The target is a DUF5329 family protein.

Target sequence: MKKLLIFIILVSGTYQAALAQHASDQEKTEVSQSVNMTEEEKVNHLINYLRHLSGSVFIRNGNEYSPDKAADHLLSKWNKHKKKVKTAHGFVDRLATFSKTDEPYQIRLKDGSTIKCGDFLNQELKRIELQSSFLE

Starting binder sequence: SDDDVDIDYDNLTPQRKRKFTLSMLVLNLEFDISLLEEAPAADEKEKARKLRQLRKDLKAAQDEIAEIKAAMAAEQ

Predicted starting complex, target first:
């Protein structure tokens, strides 16, 4: 048992090189998402993270709206401003937070709790950056 | 164009920072108008009043952006 598991682990490096693009393509995608994400990839991850919040509603100036609308709005801001904002932290702090009226973008999660969108995104950003740092 | 300037926000001039703020305001107002237009209305007169105010604010922001762009062009 232990010898077979060690052999499998040791061979996996050569196994990847010898075996197929399909396995290599999957590992590259996973590593790219969790280890060495570019700032663009981090922002896209955060936007998709919001888009897939099933059962949540977003709130701005008393209006409720869907995760899809929230994601599209933030994507528009990022595409307009990414040359000046540049980083995922800048995206969260400058684009995904306060309105001109000091009302923050808010999320009512499916459990009924409410969180500021900026705080929610900062938590996820810290999580993916910690995974990157840990694997270095 | 000025939108293509590859300068970090913290290094923008105060005038370019104001333009950045107005550009964000335009996107927020366009979004707010879109949400209000799609929302069911219990009071159509109140909805119309809110839409007129949002569109007025949008026009004012766009006009100030145009003034900033003109001022920057005159400095060249």
């Amino acid at each position: 048992m232990k010898k077979l598991l060690i052999f499998i682990i040791l061979v996996s490096g050569t196994y990847q090189a010898a075996l197929a693009q399909h396995a290599s393509d999957q590992e590259k995608t996973e590593v790219s998402q969790s280890v060495n994400m570019t700032e663009e990839e981090k922002v896209n991850h955060l936007i998709n993270y919001l888009r897939h919040l099933s059962g949540s509603v977003f709130i701005r100036n008393g209006n409720e709206y869907s995760p899809d609308k929230a994601a599209d709005h933030l994507l528009s801001k990022w595409n307009k401003h990414k040359k000046k904002v540049k980083t995922a932290h800048g995206f969260v702090d400058r684009l995904a937070t306060f309105s001109k009226t000091d009302e923050p973008y808010q999320i009512r999660l499916k459990d009924g709790s409410t969180i500021k969108c900026g705080d929610f995104l900062n938590q996820e950003l810290k999580r993916i950056e910690l995974q990157s740092s840990f694997l270095e | 164009s000025d939108d293509d300037v590859d300068i970090d926000y913290d290094n923008l001039t105060p005038q370019r920072k104001r333009k950045f703020t107005l550009s964000m305001l335009v996107l927020n107002l366009e979004f707010d108008i879109s949400l209000l237009e799609e929302a069911p209305a219990a009071d159509e007169k109140e909805k119309a009043r809110k839409l007129r105010q949002l569109r007025k604010d949008l026009k004012a922001a766009q006009d100030e952006i145009a003034e900033i762009k003109a001022a920057m062009a005159a400095e060249q």

All structures and binding outcomes here are a model's predictions, and none has been measured in an experiment.

## Candidate 1: V5Y and F31H

Together, V5Y and F31H are expected to reduce affinity greatly relative to the starting binder, which is the first template. The binder's Phe31, on its first helix, rests against target residues Arg60, Tyr65, Lys69 and His73, whereas its Val5 only grazes the target. The candidate cannot be placed with confidence. Putting polar histidine in place of a well-packed hydrophobic ring is a plausible cause, but the edits cannot be separated.

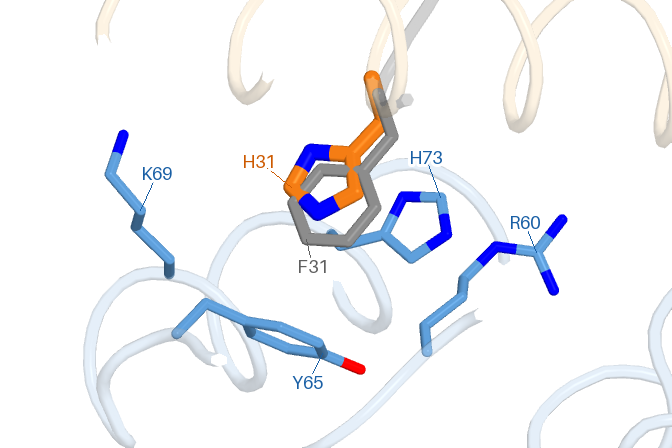
F31H is laid onto the template's pose, with the old side chain in gray, the new one in orange and target residues Arg60, Tyr65, Lys69 and His73 in blue. These views use one predicted model apiece and draw its polar contacts as dashes; the text counts only contacts that most of the models share.

## Candidate 2: F20L and S23V

With F20L and S23V, a large reduction in affinity is expected. In the template, Phe20 nestles against the target's His81, Lys84 and Val85, and binder Ser23 hydrogen-bonds to the same histidine. Leucine lacks the broad aromatic face and valine lacks the hydroxyl, so either loss could explain why no reliable binding arrangement emerges.

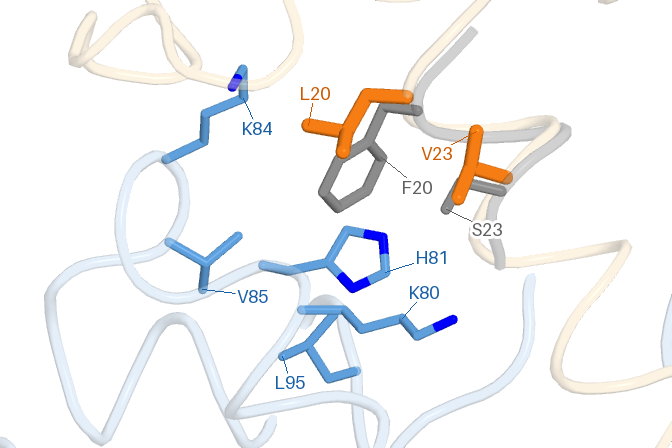
F20L and S23V are shown with target residues Lys80, His81, Lys84, Val85 and Leu95.

## Candidate 3: Y9M and N28Y

The pair Y9M and N28Y is expected to reduce affinity sharply. Binder Tyr9 lies against target Arg94 and shares a backbone hydrogen bond with target Lys84. Binder Asn28 touches the target's Arg60 and hydrogen-bonds to its His73, Lys77 and Tyr105. A bulky tyrosine may crowd this polar site, though the candidate's placement is too uncertain to show what either edit does.

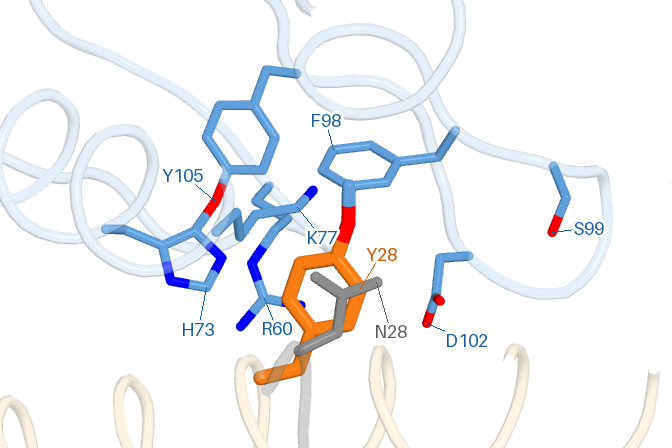
N28Y appears among target residues including Arg60, His73, Lys77 and Tyr105.

## Candidate 4: N28D and K45A

Combining N28D with K45A is expected to enhance affinity, and this candidate becomes the template. Binder Asp28 keeps the hydrogen bond to target His73, forms a salt bridge with target Lys77, and contacts the target's Phe98 in place of Arg60 and Tyr105. Aspartate is about the size of asparagine and adds a charge that complements the lysine. This is an attractive explanation, since binder position 45, on the second helix, has no lasting target contact before or after, but neither edit is tested alone.

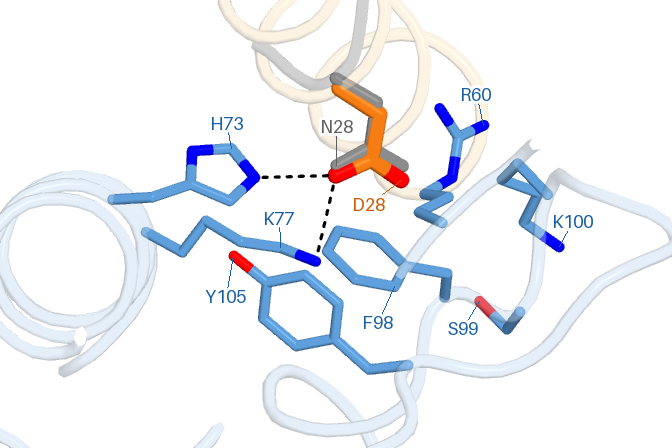
N28D is shown with target residues including Arg60, His73, Lys77 and Phe98.

## Candidate 5: L25G and L27K

L25G and L27K are expected to leave affinity about the same, and they are not kept. Glycine at binder position 25 gives up most of leucine's contact with target Lys100. Binder Lys27 still lies along the target's Lys77 and Lys80 and adds a hydrogen bond to its Ser76. The long hydrocarbon stem of lysine may stand in for leucine, or the edits may offset each other.

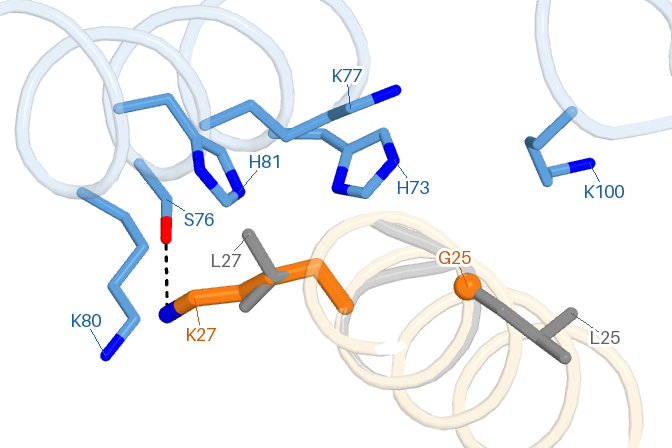
L25G and L27K are drawn with target residues including Ser76, Lys77, Lys80 and Lys100.

## Candidate 6: D10N

No appreciable change in affinity is expected from D10N, so the template stands. Asp10, in the binder's N-terminal loop, forms a salt bridge with target Arg94, and asparagine replaces it with a hydrogen bond. A neutral polar partner appears to serve this arginine about as well as a charged one.

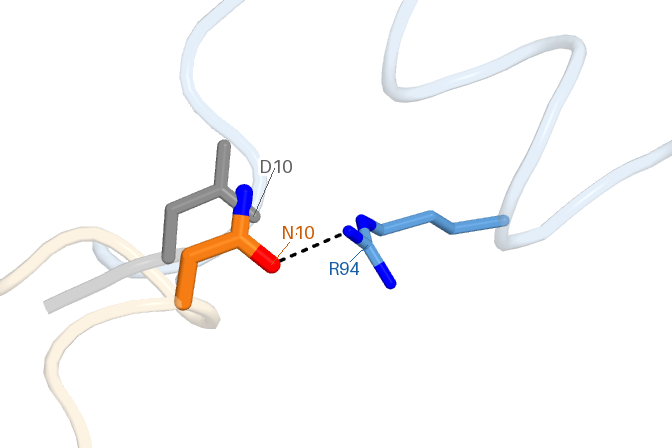
D10N is shown beside target Arg94.

## Candidate 7: F20R and S23H

Introducing F20R and S23H is expected to reduce affinity severely. In the current template, Ser23 only brushes target His81, while binder Phe20 remains seated against the target's His81, Lys84 and Val85. The candidate has no dependable pose. Arginine would bring positive charge next to a target lysine while removing a hydrophobic ring, although the larger side chain at binder position 23 may also contribute.

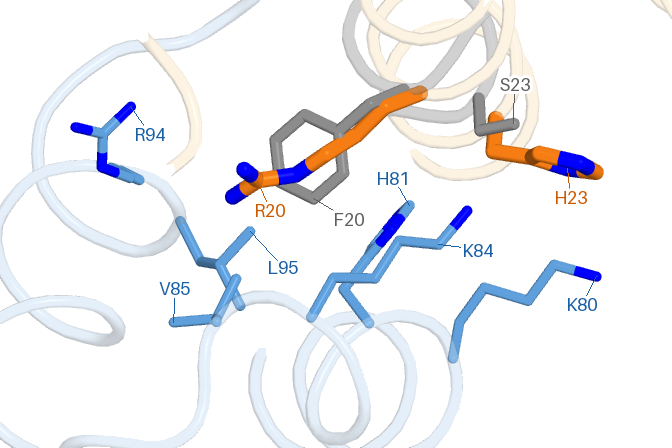
F20R and S23H appear with target residues including Lys80, His81, Lys84 and Val85.

## Candidate 8: F20Y

On its own, F20Y is expected to reduce affinity greatly. Binder Tyr20 retains contact with the target's Lys84 but loses His81 and Val85. The binder's loop is affected too: Tyr9 loses its backbone bond to target Lys84 and Asp10 its salt bridge to target Arg94, while Asp6 gains hydrogen bonds to the target's Thr87 and Lys86 backbone. Since tyrosine adds only a hydroxyl, the site seems to tolerate little extra length or polarity at the ring's tip.

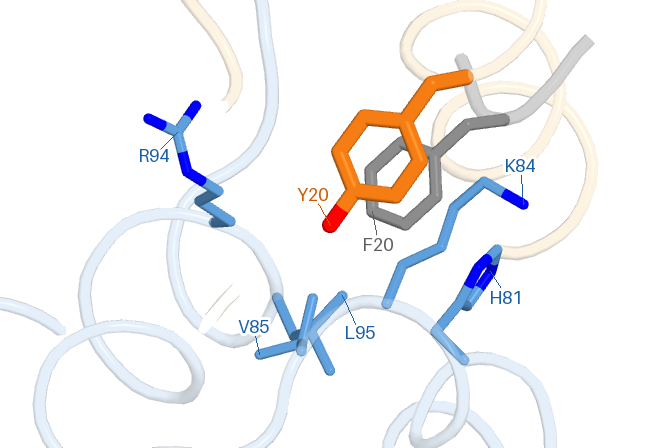
F20Y is shown with target residues His81, Lys84, Val85, Arg94 and Leu95.

## Candidate 9: Y9E

The edit Y9E is expected to reduce affinity. Binder Glu9 still touches target Arg94, but the pose shifts and the backbone bond to target Lys84 disappears, as does the salt bridge made by binder Asp10. New contacts from the binder's Asp4 and Asp6 apparently do not compensate. Placing an acid near an arginine need not help if the surrounding loop loses its position.

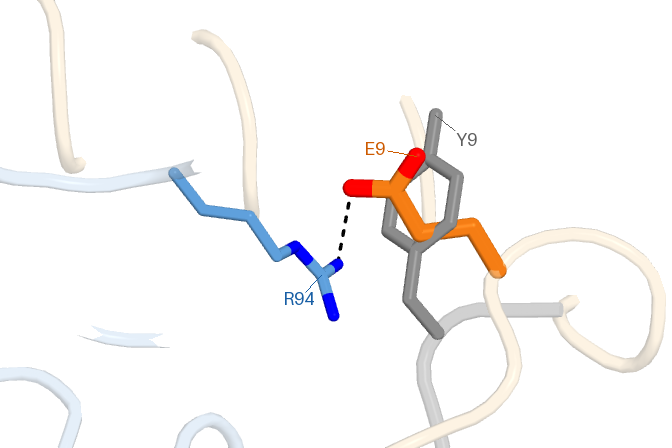
Y9E is drawn beside target Arg94, with the old binder laid onto the new pose.

## Candidate 10: I7M and L35F

When I7M accompanies L35F, reduced affinity is expected. Binder residue 7 only skims the target's Lys83, Lys84 and Lys86 in either form. Binder Phe35 keeps leucine's contact with target Tyr65 and also reaches target Asn63. These contacts do not explain the loss, which cannot be assigned to either edit.

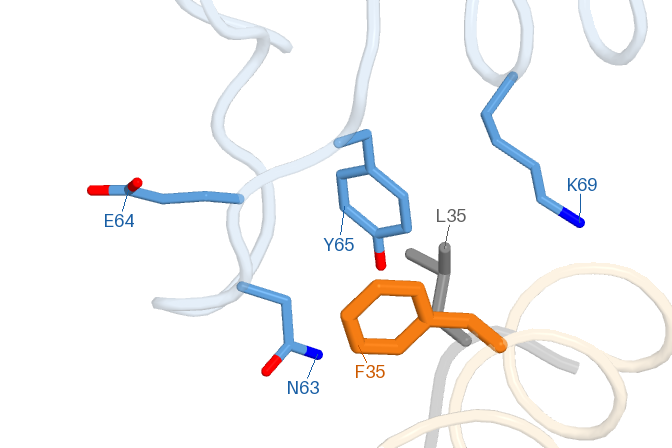
L35F appears with target residues Asn63, Glu64, Tyr65 and Lys69.

## Candidate 11: E44P

With E44P, affinity is expected to be essentially unchanged, and the edit is not carried forward. Position 44, on the binder's second helix, makes no persistent target contact as either residue. Proline can disrupt a helix, but any such effect here does not seem to reach the interface.

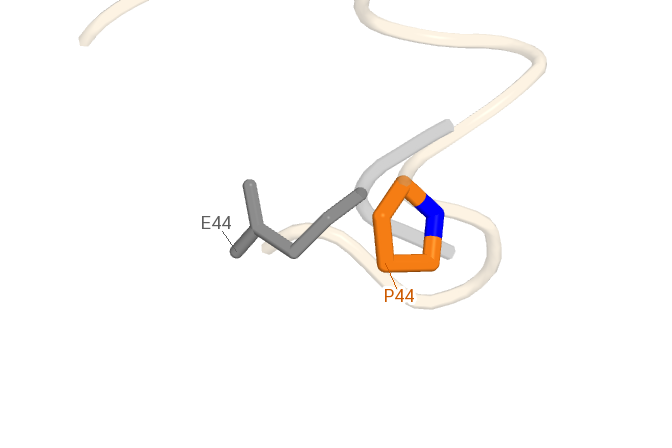
E44P is shown with no target residue near enough to be drawn.

## Candidate 12: D6E

D6E is expected to make little difference to affinity, so the template retains Asp6. This loop aspartate forms a salt bridge with target Lys86, whereas the longer glutamate leans against the target's Lys83 and Lys86 without that bridge. Keeping a negative charge near the lysines may matter more than the exact pairing.

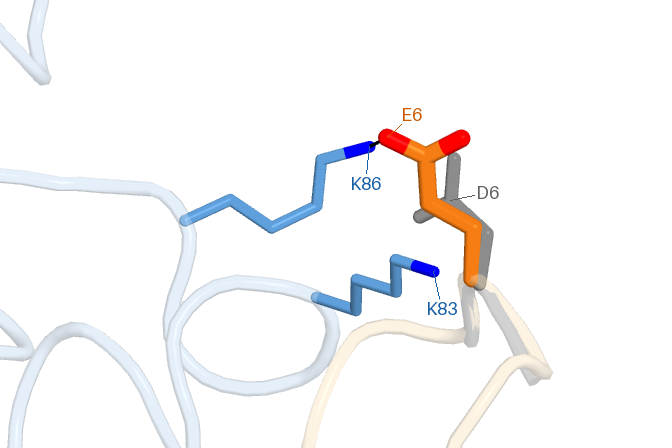
D6E is drawn with target residues Lys83 and Lys86.

## Candidate 13: F20W

For F20W, the expected result is reduced affinity. Binder Trp20 preserves the contacts with the target's His81, Lys84 and Val85 and extends to its Arg94. However, the pose shifts, and the binder's loop loses the Tyr9 backbone bond and Asp10 salt bridge while gaining hydrogen bonds through Asp6, as it does with F20Y. Both larger rings thus seem to be accommodated at the loop's expense.

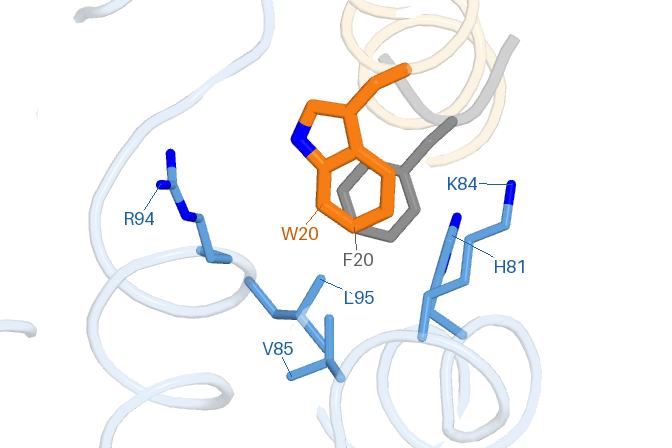
F20W is shown among target residues His81, Lys84, Val85, Arg94 and Leu95.

## Candidate 14: Y9F and S23E

Y9F and S23E are jointly expected to reduce affinity. Binder Phe9 maintains both the backbone bond to target Lys84 and the contact with target Arg94. Binder Glu23 lies against the target's Lys80 and His81, where serine scarcely reached the histidine. Nothing obvious is lost, so the contacts leave this outcome unexplained.

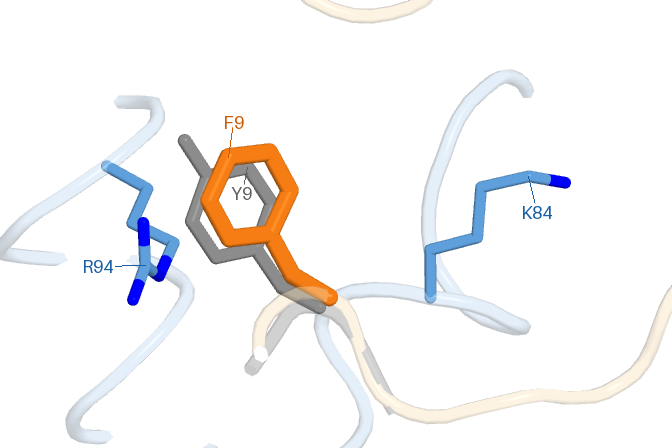
Y9F appears with target residues Lys84 and Arg94.

## Candidate 15: L27F and L35N

Pairing L27F with L35N is expected to reduce affinity. Binder Phe27 adds the target's His73 and Ser76 to its existing neighbors, Lys77 and Lys80. Binder Asn35 stays against target Tyr65 and gains a hydrogen bond to target Lys69, and the binder's Asp28 and Asp32 also pick up contacts. These gains do not account for the result. Crowding at position 27 or reduced hydrophobicity at position 35 could be responsible.

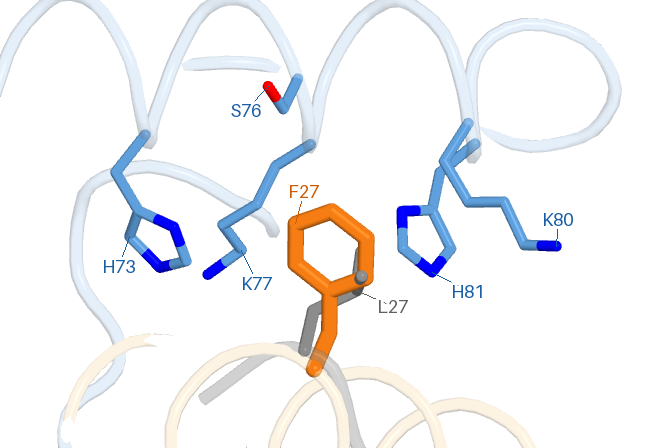
L27F is drawn with target residues His73, Ser76, Lys77, Lys80 and His81.

## Candidate 16: D10N and K19L

Made together, D10N and K19L are expected to enhance affinity, and both enter the template. Binder Asn10 again trades the salt bridge with target Arg94 for a hydrogen bond. Because D10N alone is neutral on the same template, the comparison points to K19L, by itself or in concert with D10N.

Binder position 19 has no sustained target contact as either residue, although binder Asp3 gains packing against target Lys80, and binder Met24 against target Lys77. The effect may be indirect, perhaps through removing positive charge from a helix that binds a lysine-rich surface.

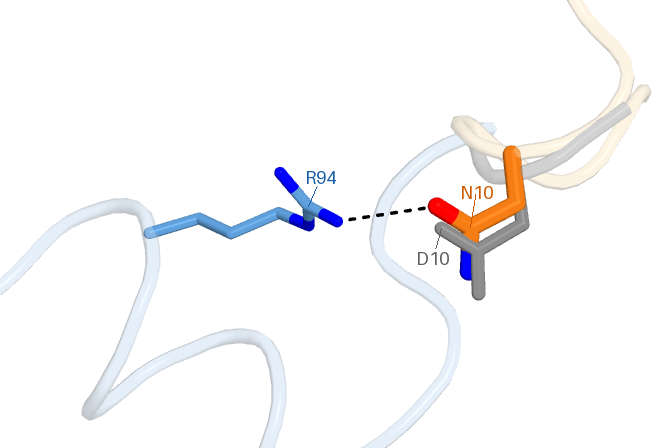
D10N is drawn next to target Arg94.

## Candidate 17: D8W and Y9E

From D8W and Y9E, a steep reduction in affinity is expected. Binder residue 8 moves from the target's Lys86 to its Lys84 and Arg94. Binder Glu9 forms a salt bridge with that arginine but again lacks the backbone bond to target Lys84. The binder's Asp2 also loses its hydrogen bond to target Lys84, and its Asp3 the salt bridge to target Lys80. The loop seems to have been pulled out of place, possibly by both edits.

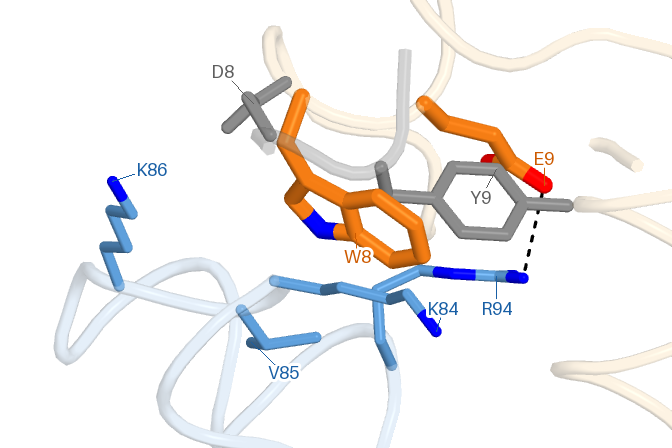
D8W and Y9E are shown with target residues Lys84, Val85, Lys86 and Arg94.

## Candidate 18: M24V

M24V is expected to enhance affinity and is carried forward. On the binder's first helix, Val24 keeps methionine's contacts with the target's His81 and Leu95 but no longer reaches its Lys77. Binder Phe20 now also touches target Arg94, while binder Asp28 gives up contacts with the target's Ser99 and Lys100. A compact hydrophobic side chain may let the phenylalanine, one helical turn away, settle more snugly.

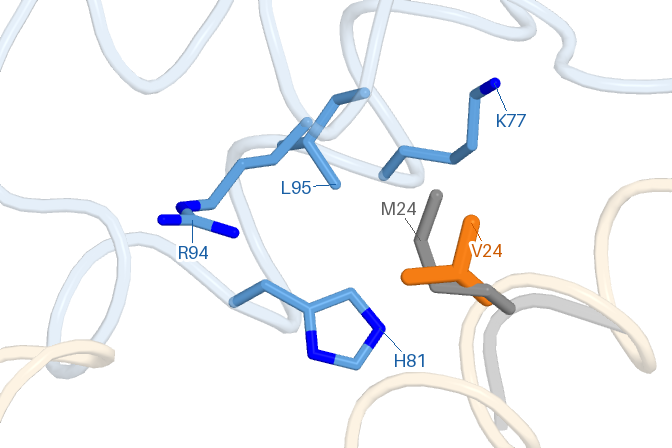
M24V appears with target residues Lys77, His81, Arg94 and Leu95.

## The final design

Candidate 18 is the best design overall. It carries D10N, K19L, M24V, N28D and K45A, which together are expected to enhance affinity greatly over the starting binder.

Final binder sequence: SDDDVDIDYNNLTPQRKRLFTLSVLVLDLEFDISLLEEAPAADEAEKARKLRQLRKDLKAAQDEIAEIKAAMAAEQ

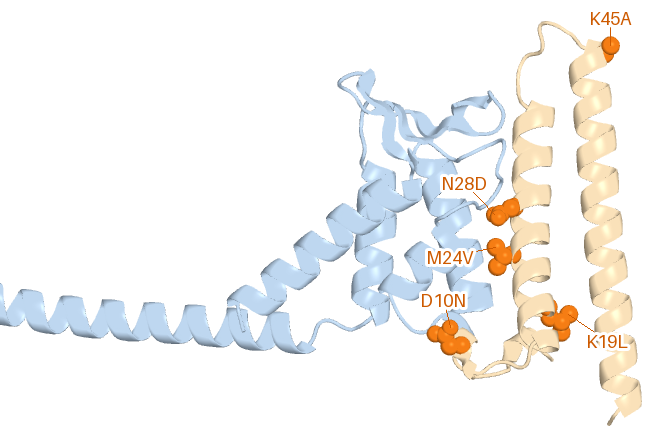
The final complex is shown with the target in pale blue, the binder in pale orange and the side chains that differ from the start as orange spheres.

## What this target wants from a binder

The predictions favor a helix with closely fitted hydrophobic side chains, supported by acids that meet the target's lysines and arginines. The clearest preference is for phenylalanine at binder position 20, against the target's His81, Lys84 and Val85, with a compact valine nearby at position 24. The binder's Leu27, Phe31 and Leu35 continue this face, and its small Ser23 hydrogen-bonds to target His81, although these positions are tested only in paired edits. Binder Asp28, also introduced in a pair, appears well suited to the target's His73 and Lys77. The binder's unedited Asp32 and Glu38 form salt bridges with target Arg60 and Lys69, respectively.

In the binder's N-terminal loop, the predictions favor Tyr9 with its backbone bonded to target Lys84, and acidic residues facing the target's Lys80, Lys83 and Lys86. Binder position 6 accepts either acid, and position 10 accepts aspartate or asparagine. Outside the direct contacts, leucine is favored over lysine at binder position 19, at least alongside Asn10.

The predictions argue against larger or more polar rings at binder position 20, against glutamate at position 9 and, more tentatively, against bulk at position 28. Extra contacts alone are a poor guide, especially when they cost the loop its backbone bond to the target.